The starting design is a 73-residue, three-helix minibinder that lies across the strands and helices of its target, a ribbon-helix-helix domain-containing protein from Ignavibacteriota. The structures are computed, and every effect on binding is a computational prediction rather than an experimental measurement.

Target sequence: MIKKIITTVLDPEVKDKLYKYSQENYIPAGKIVANSINEFNNSIKTNRDYKLKFNDFDRIKTETFNCSITEDLFKIVVELSTNLGISKRLLLREIITDFVTQKL

Starting binder: SLREELQKLDDEIDAKAQEMVKKFPWFNNFDADKYDEYKKQEYTNPEFQAELKEISRMILRLDELQARIKALQ

A model of the two together, with the target as the first chain:
């Protein structure tokens, strides 16, 4: 399976929670991110009121985050970012932040 | 245009990430074991720290471009 590296910046607390969940449950970070992308994509397709949540973000206290996702998922990220008129970095940051804070 | 600059920088960030996985094997954090090595290198490796800061700078620049585009709408 061909993989693509994605990267964004996250709040340190979000990154730490993602990492802790990954380690405690033996789930690769890429799988957690893949689940977040798929859930967002399905929600936006099936619920016309579902919108990307834009979180307050401290630009001074941030950490780089990266993982691998499948090429098919990367294409979904490209399509979503294009349709929403935002960068892949911003899209990924908000999807991951929302998933980590609400589902984990 | 601002939209073209944003897309170019967004793609450059992807390209930089692909180069980093070649240089720093822990950068590809498929699994929990690579997470531990990644965190260790974040604290202890100046070259890795510098490259992470550069990626962060590029992403924050991208956020600035996005905000400028919104302001023109």
């Amino acid at each position: 399976m061909i993989k693509k590296i994605i990267t964004t910046v996250l709040d340190p607390e979000v990154k730490d929670k993602l990492y802790k969940y990954s380690q405690e449950n033996y789930i690769p970070a890429g799988k957690i991110v893949a689940n977040s992308i798929n859930e967002f994509n399905n929600s936006i397709k099936t619920n016309r009121d579902y919108k990307l949540k834009f979180n307050d973000f401290d630009r001074i206290k941030t950490e780089t985050f990266n993982c691998s996702i499948t090429e098919d998922l990367f294409k979904i990220v490209v399509e979503l970012s294009t349709n929403l008129g935002i960068s892949k970095r911003l899209l990924l940051r908000e999807i991951i932040t929302d998933f980590v804070t609400q589902k984990l | 245009s601002l939209r073209e600059e944003l897309q170019k920088l967004d793609d450059e960030i992807d390209a930089k990430a692909q180069e980093m996985v070649k240089k720093f094997p822990w950068f590809n954090n498929f699994d929990a074991d690579k997470y531990d090595e990644y965190k260790k290198q974040e604290y202890t490796n100046p070259e890795f720290q510098a490259e992470l800061k550069e990626i962060s700078r590029m992403i924050l620049r991208l956020d600035e471009l996005q905000a400028r585009i919104k302001a023109l709408q």

On the binder's first helix, D10, D11 and D14 face target K88 and R89, while A17, Q18 and V21 gather around target I5. The following loop meets target N66 and S68, the second helix reaches target K15 and Y19, and the third runs from target T64 toward L90. All mutations below are in the binder.

What happens in round 1, when D14->Q neutralizes a partner of target K88 and R89, and S56->Y enlarges a serine that grazes target V9, T62 and T64?

The design ranks worse, and the start is kept. Y56 hydrogen-bonds to target T62 and Q14 to target R89, but the lost salt bridges probably outweigh these gains.

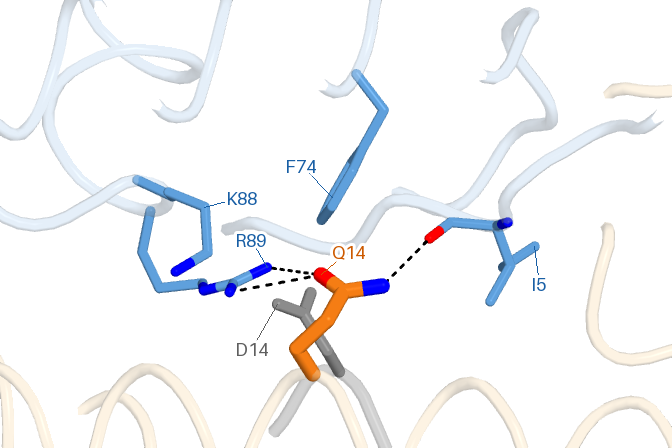
D14->Q beside target K88 and R89, with the old side chain gray, the new one orange and target residues blue. Dashes in these pictures mark polar contacts in a single prediction; the text counts only contacts that most of the models share.

How does round 2 fare, changing the same serine by S56->K and adding A32->Q at a loop position that skims target S22 and Q23?

Predicted affinity is higher, making this the best design so far. Q32 hydrogen-bonds to target S22, while K56 rests against target V9 and bonds to the backbone of I60 and T62. Lysine's long, amine-tipped chain suits distant carbonyls, though either mutation could explain the gain.

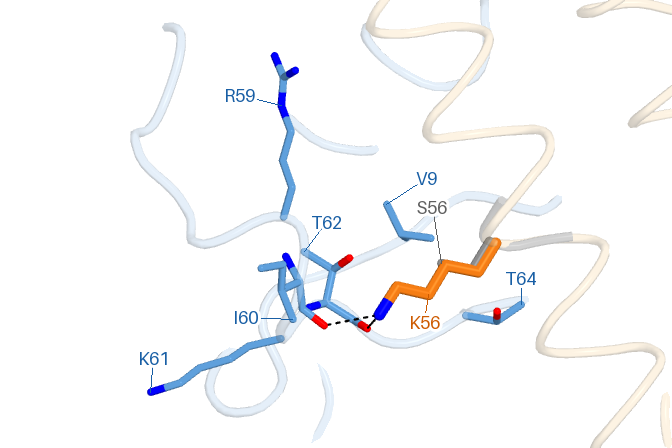
S56->K near target V9, I60 and T62.

Round 3 shortens that lysine with K56->N and applies F27->W to a loop ring touching target I5 and N66. What follows?

The calculation disfavors the pair. W27 gains a hydrogen bond to target N66 but leaves I5, and N56 bonds only to target T62, apparently lacking lysine's reach.

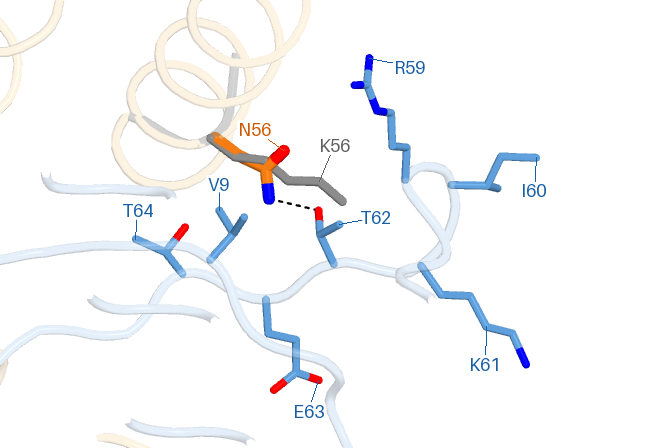
K56->N near target V9, I60 and T62.

What if round 4 removes that ring with F27->V, while L62->N replaces a third-helix leucine lying against target S87 and R89?

The ranking is about the same, and neither mutation is kept. V27 still touches target I5, and N62 touches target R89 while hydrogen-bonding to S87, so enough contact seems to survive.

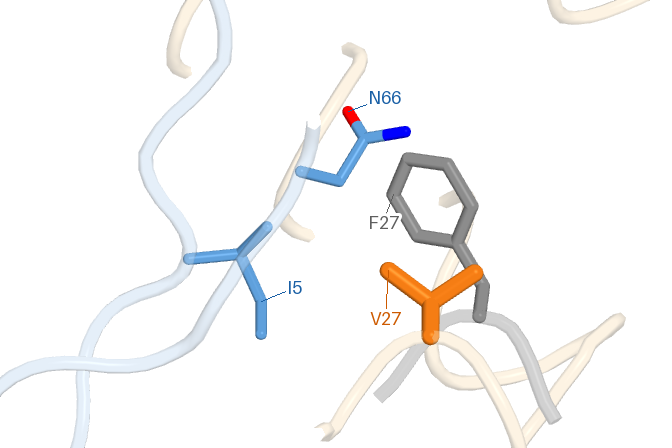
F27->V beside target I5 and N66.

In round 5, K56->L removes the amine bonded to the target backbone, and I59->M alters a neighbor nestled against target T8, V9 and R89. Which way does the prediction move?

Predicted affinity is lower. L56 leans on target T64, and M59 trades target V9 for T7. Leucine's side chain cannot hydrogen-bond, which may account for the decline.

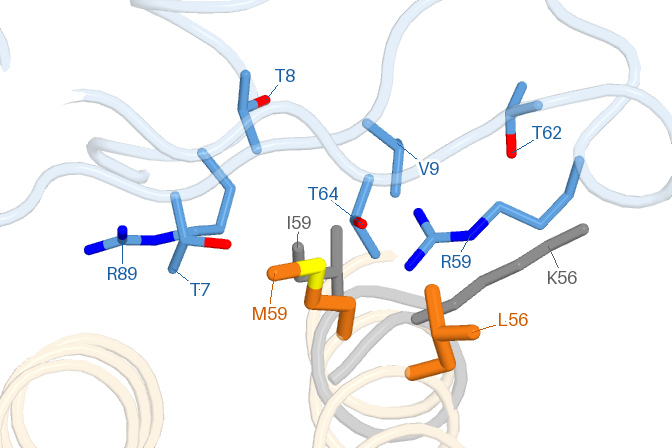
I59->M and K56->L near target T7, V9, T64 and R89.

Round 6 reverses the lysine's charge with K56->D, while Q18->F replaces a glutamine hydrogen-bonded to the backbone of target I5. What is the effect?

The design ranks far worse. F18 finds no stable contact, and D56 only brushes target V9 and T62. Neither side chain can donate a hydrogen bond, so both sites plausibly loosen.

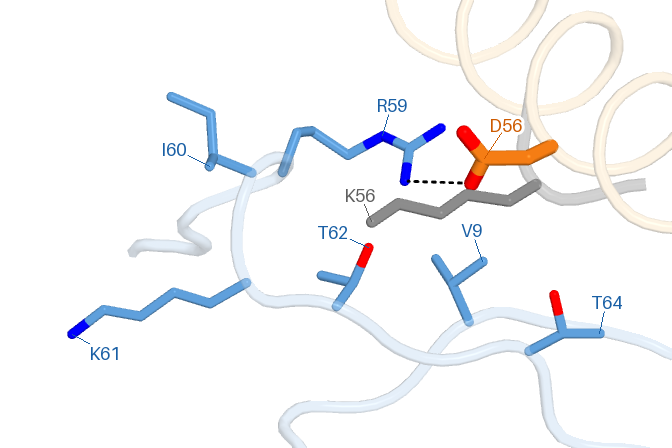
K56->D near target V9, I60 and T62.

What comes of round 7, where N29->E changes a loop residue contacting target Y19, N66 and C67, and F30->G removes a ring resting on target S68?

The calculation favors this pair, which joins Q32 and K56 in the best design so far. E29 forms a salt bridge with target K15, lies against Y19 and F65, and pairs backbones with N66. Binder G30 makes a backbone hydrogen bond to target G30. Glycine's flexibility may help seat the glutamate.

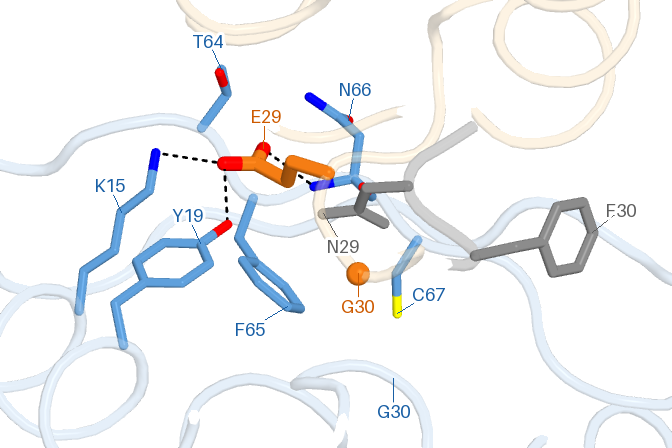
N29->E and F30->G among target K15, Y19, G30 and N66.

Round 8 combines Q18->K, at the contact with target I5, and E29->N, at the salt bridge to target K15. How does it rank?

It ranks worse. K18 has no lasting partner, and N29 retains only a hydrogen bond to target Y19. Either loss could be responsible.

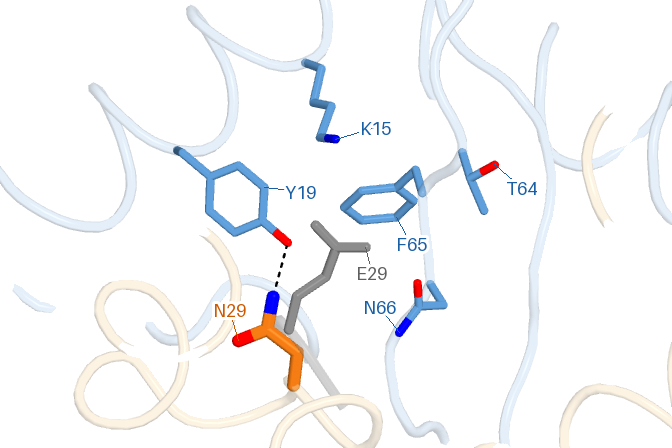
E29->N beside target K15, Y19 and N66.

Suppose round 9 pairs E29->N with L6->F, enlarging a first-helix residue that hardly reaches target S87. What then?

The mutations are predicted to weaken binding. F6 settles against target I86 and S87, but N29 again holds only target Y19. The added packing apparently cannot replace the glutamate's network.

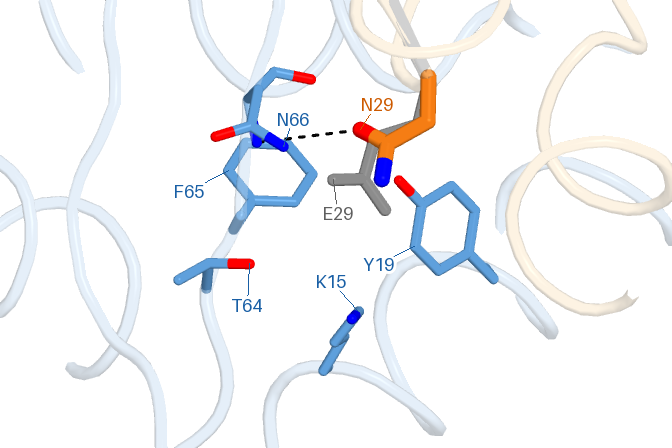
E29->N near target K15, F65 and N66.

In round 10, Q18->V replaces the amide bonded to target I5, and D63->L replaces a third-helix acid paired with target R59 and R93. Does the ranking shift?

It stays about level, and the pair is set aside. V18 touches target I5, while L63 meets target F57, R89 and L90. Nonpolar packing may offset the lost polar bonds.

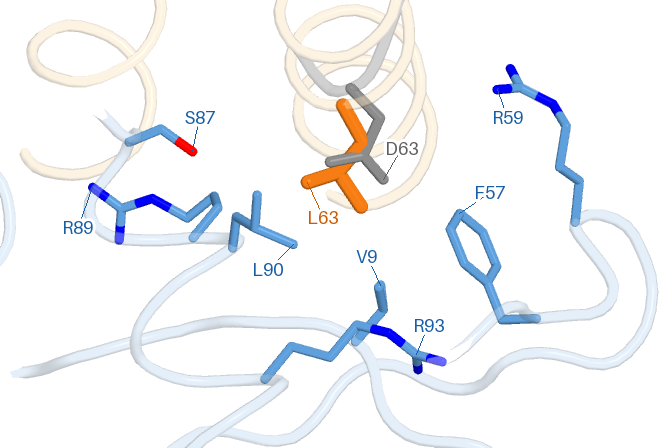
D63->L among target F57, R59, L90 and R93.

How does round 11 turn out, with Q18->I at that same site and L52->Y at a third-helix position just skirting target T64 and N66?

Predicted affinity is far lower. I18 touches target I5 and Y52 bonds to the backbone of target T64, but binder E29 loses target Y19. Since valine at 18 was tolerated alongside D63->L, the bulky tyrosine is the likelier cause, though it is not tested alone.

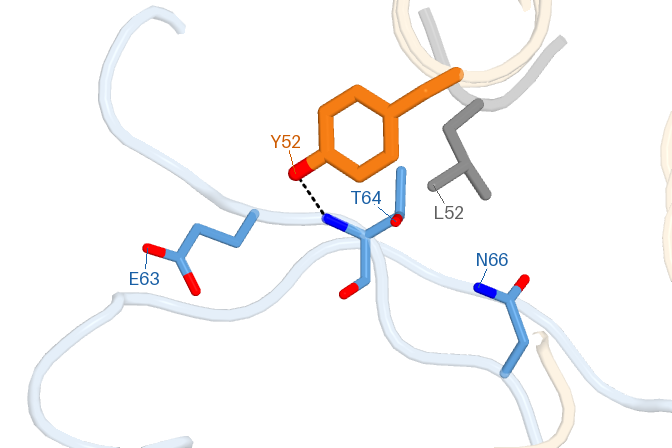
L52->Y beside target E63, T64 and N66.

Round 12 applies L62->G opposite target S87 and R89, and Q66->V to a glutamine bonded to the backbone of target G85 and S87. What does the calculation say?

Predicted binding is essentially unchanged, and the best design so far stands. G62 makes no steady contact, while V66 still touches target L90. The lost contacts seem to contribute little.

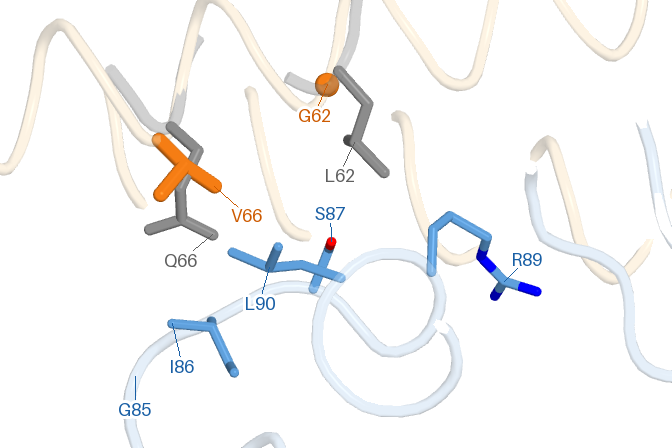
Q66->V and L62->G near target G85, S87, R89 and L90.

What results in round 13 from E29->N, at the bridge to target K15, together with G30->P, at the backbone bond to target G30?

The variant is disfavored by the calculation. N29 has no stable contact, and P30 only grazes target Y19 and N66. Proline is rigid and lacks a backbone NH, so it may compound the loss of the glutamate.

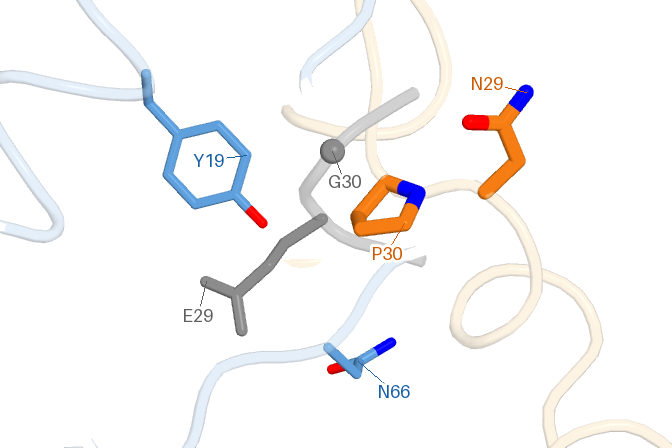
E29->N and G30->P near target Y19 and N66, with the old binder laid onto the new pose.

Round 14 changes that glycine by G30->L and reshapes a third-helix contact with target T7 by I55->L. Where does it land?

It ranks below the best design so far. L55 keeps target T7, whereas L30 touches target C67 and loses the backbone bond. Binder N28 and E29 also shed contacts, suggesting that leucine crowds the loop.

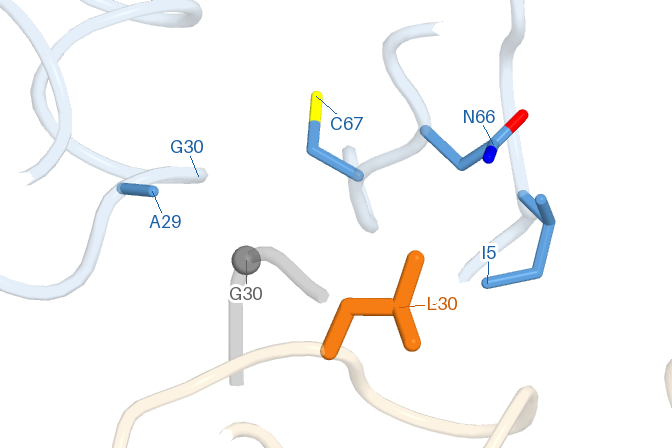
G30->L beside target G30, N66 and C67.

And if round 15 trims the contact with target T7 by I55->A, while E29->N removes the charge facing target K15?

Binding is predicted to weaken. A55 loses its hold, and N29 hydrogen-bonds to target Y19 and N66 without a salt bridge. Every return to asparagine has ranked worse, which points to the glutamate's charge and length.

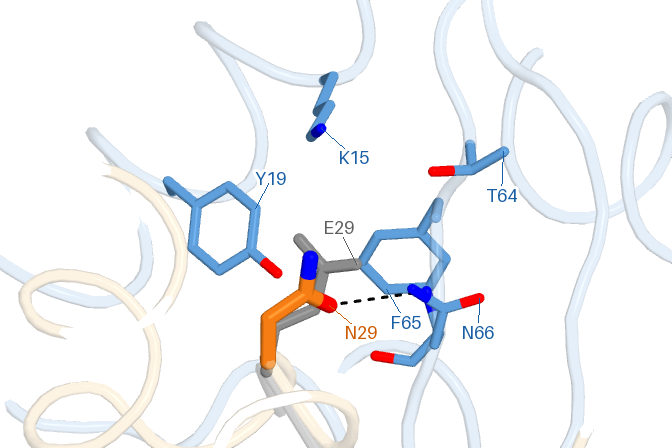
E29->N with target K15, Y19 and F65.

In round 16, D10->W replaces an acid salt-bridged to target K88 and R89, and L60->H replaces a third-helix leucine touching target R59. What happens?

The design ranks far worse, and the binder can no longer be placed reliably on the target. There are no new contacts to interpret, but a large ring probably fits poorly where a small acid met positive charges.

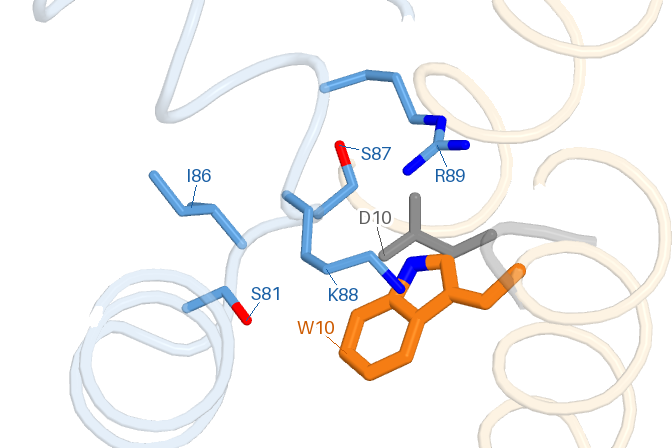
D10->W near target S87, K88 and R89.

What about round 17, with L60->W at that contact with target R59, and Y38->F removing a second-helix hydroxyl bonded to target N66?

Predicted affinity is about the same, and neither is carried forward. F38 scarcely reaches target N66, while W60 lies against target R59 and bonds to its backbone. Gains and losses may cancel.

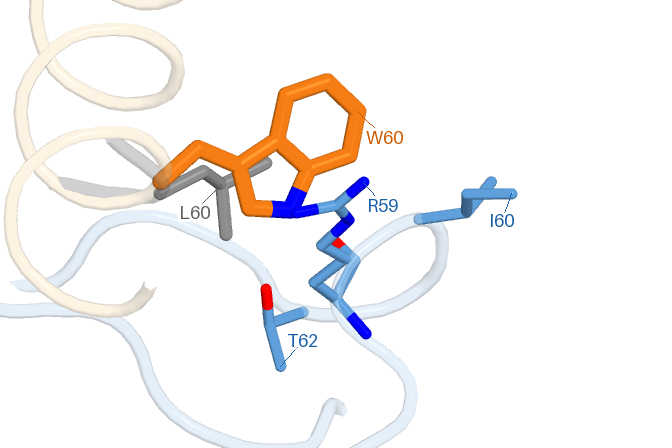
L60->W beside target R59, I60 and T62.

Round 18 makes F27->S, at the ring against target I5 and N66, and N28->K, at an amide hydrogen-bonded to target S68. How does the pair fare?

The calculation strongly disfavors it. Both new residues make only glancing contact, and binder E29 loses its bonds to target K15 and Y19. The disturbance appears to spread along the loop.

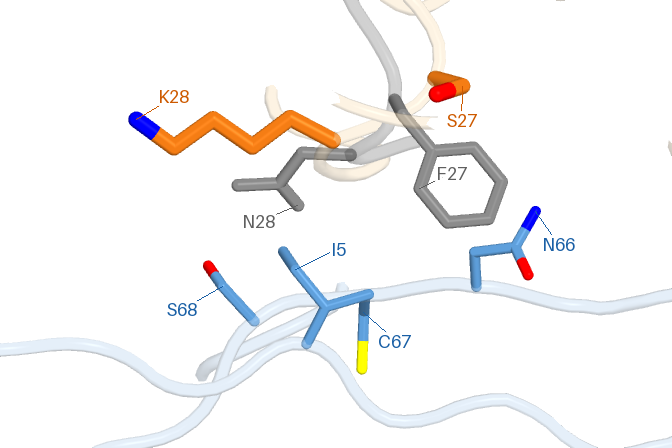
N28->K and F27->S near target I5, N66, C67 and S68.

The best design overall comes from round 7. It carries N29->E, F30->G, A32->Q and S56->K, ranks far better than the start, and has a confidently predicted interface.

Final binder: SLREELQKLDDEIDAKAQEMVKKFPWFNEGDQDKYDEYKKQEYTNPEFQAELKEIKRMILRLDELQARIKALQ

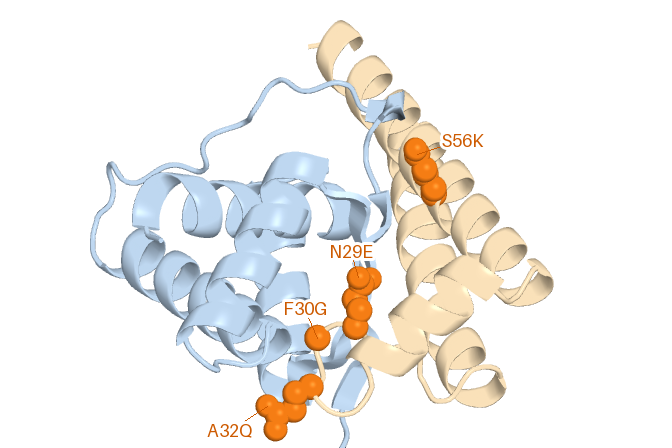
The final complex, with the target pale blue, the binder pale orange and side chains that differ from the start as orange spheres.

Against this target, the predictions favor acids at binder positions 10 and 14, facing target K88 and R89, and a long hydrogen-bond donor, K56, reaching the backbone of target I60 and T62. In the binder's loop they favor a hydrophobic residue at 27 against target I5, N28 bonded to target S68, E29 spanning target K15, Y19 and N66, and a flexible glycine at 30. Binder Q18 suits target I5, although valine is tolerated in one pairing, and positions 38, 60, 62, 63 and 66 each accept some change. Because mutations come in pairs, these assignments remain inferences. The calculations argue against removing the acids at binder positions 10, 14 and 29, replacing K56, adding bulk at 52, or crowding or stiffening the loop.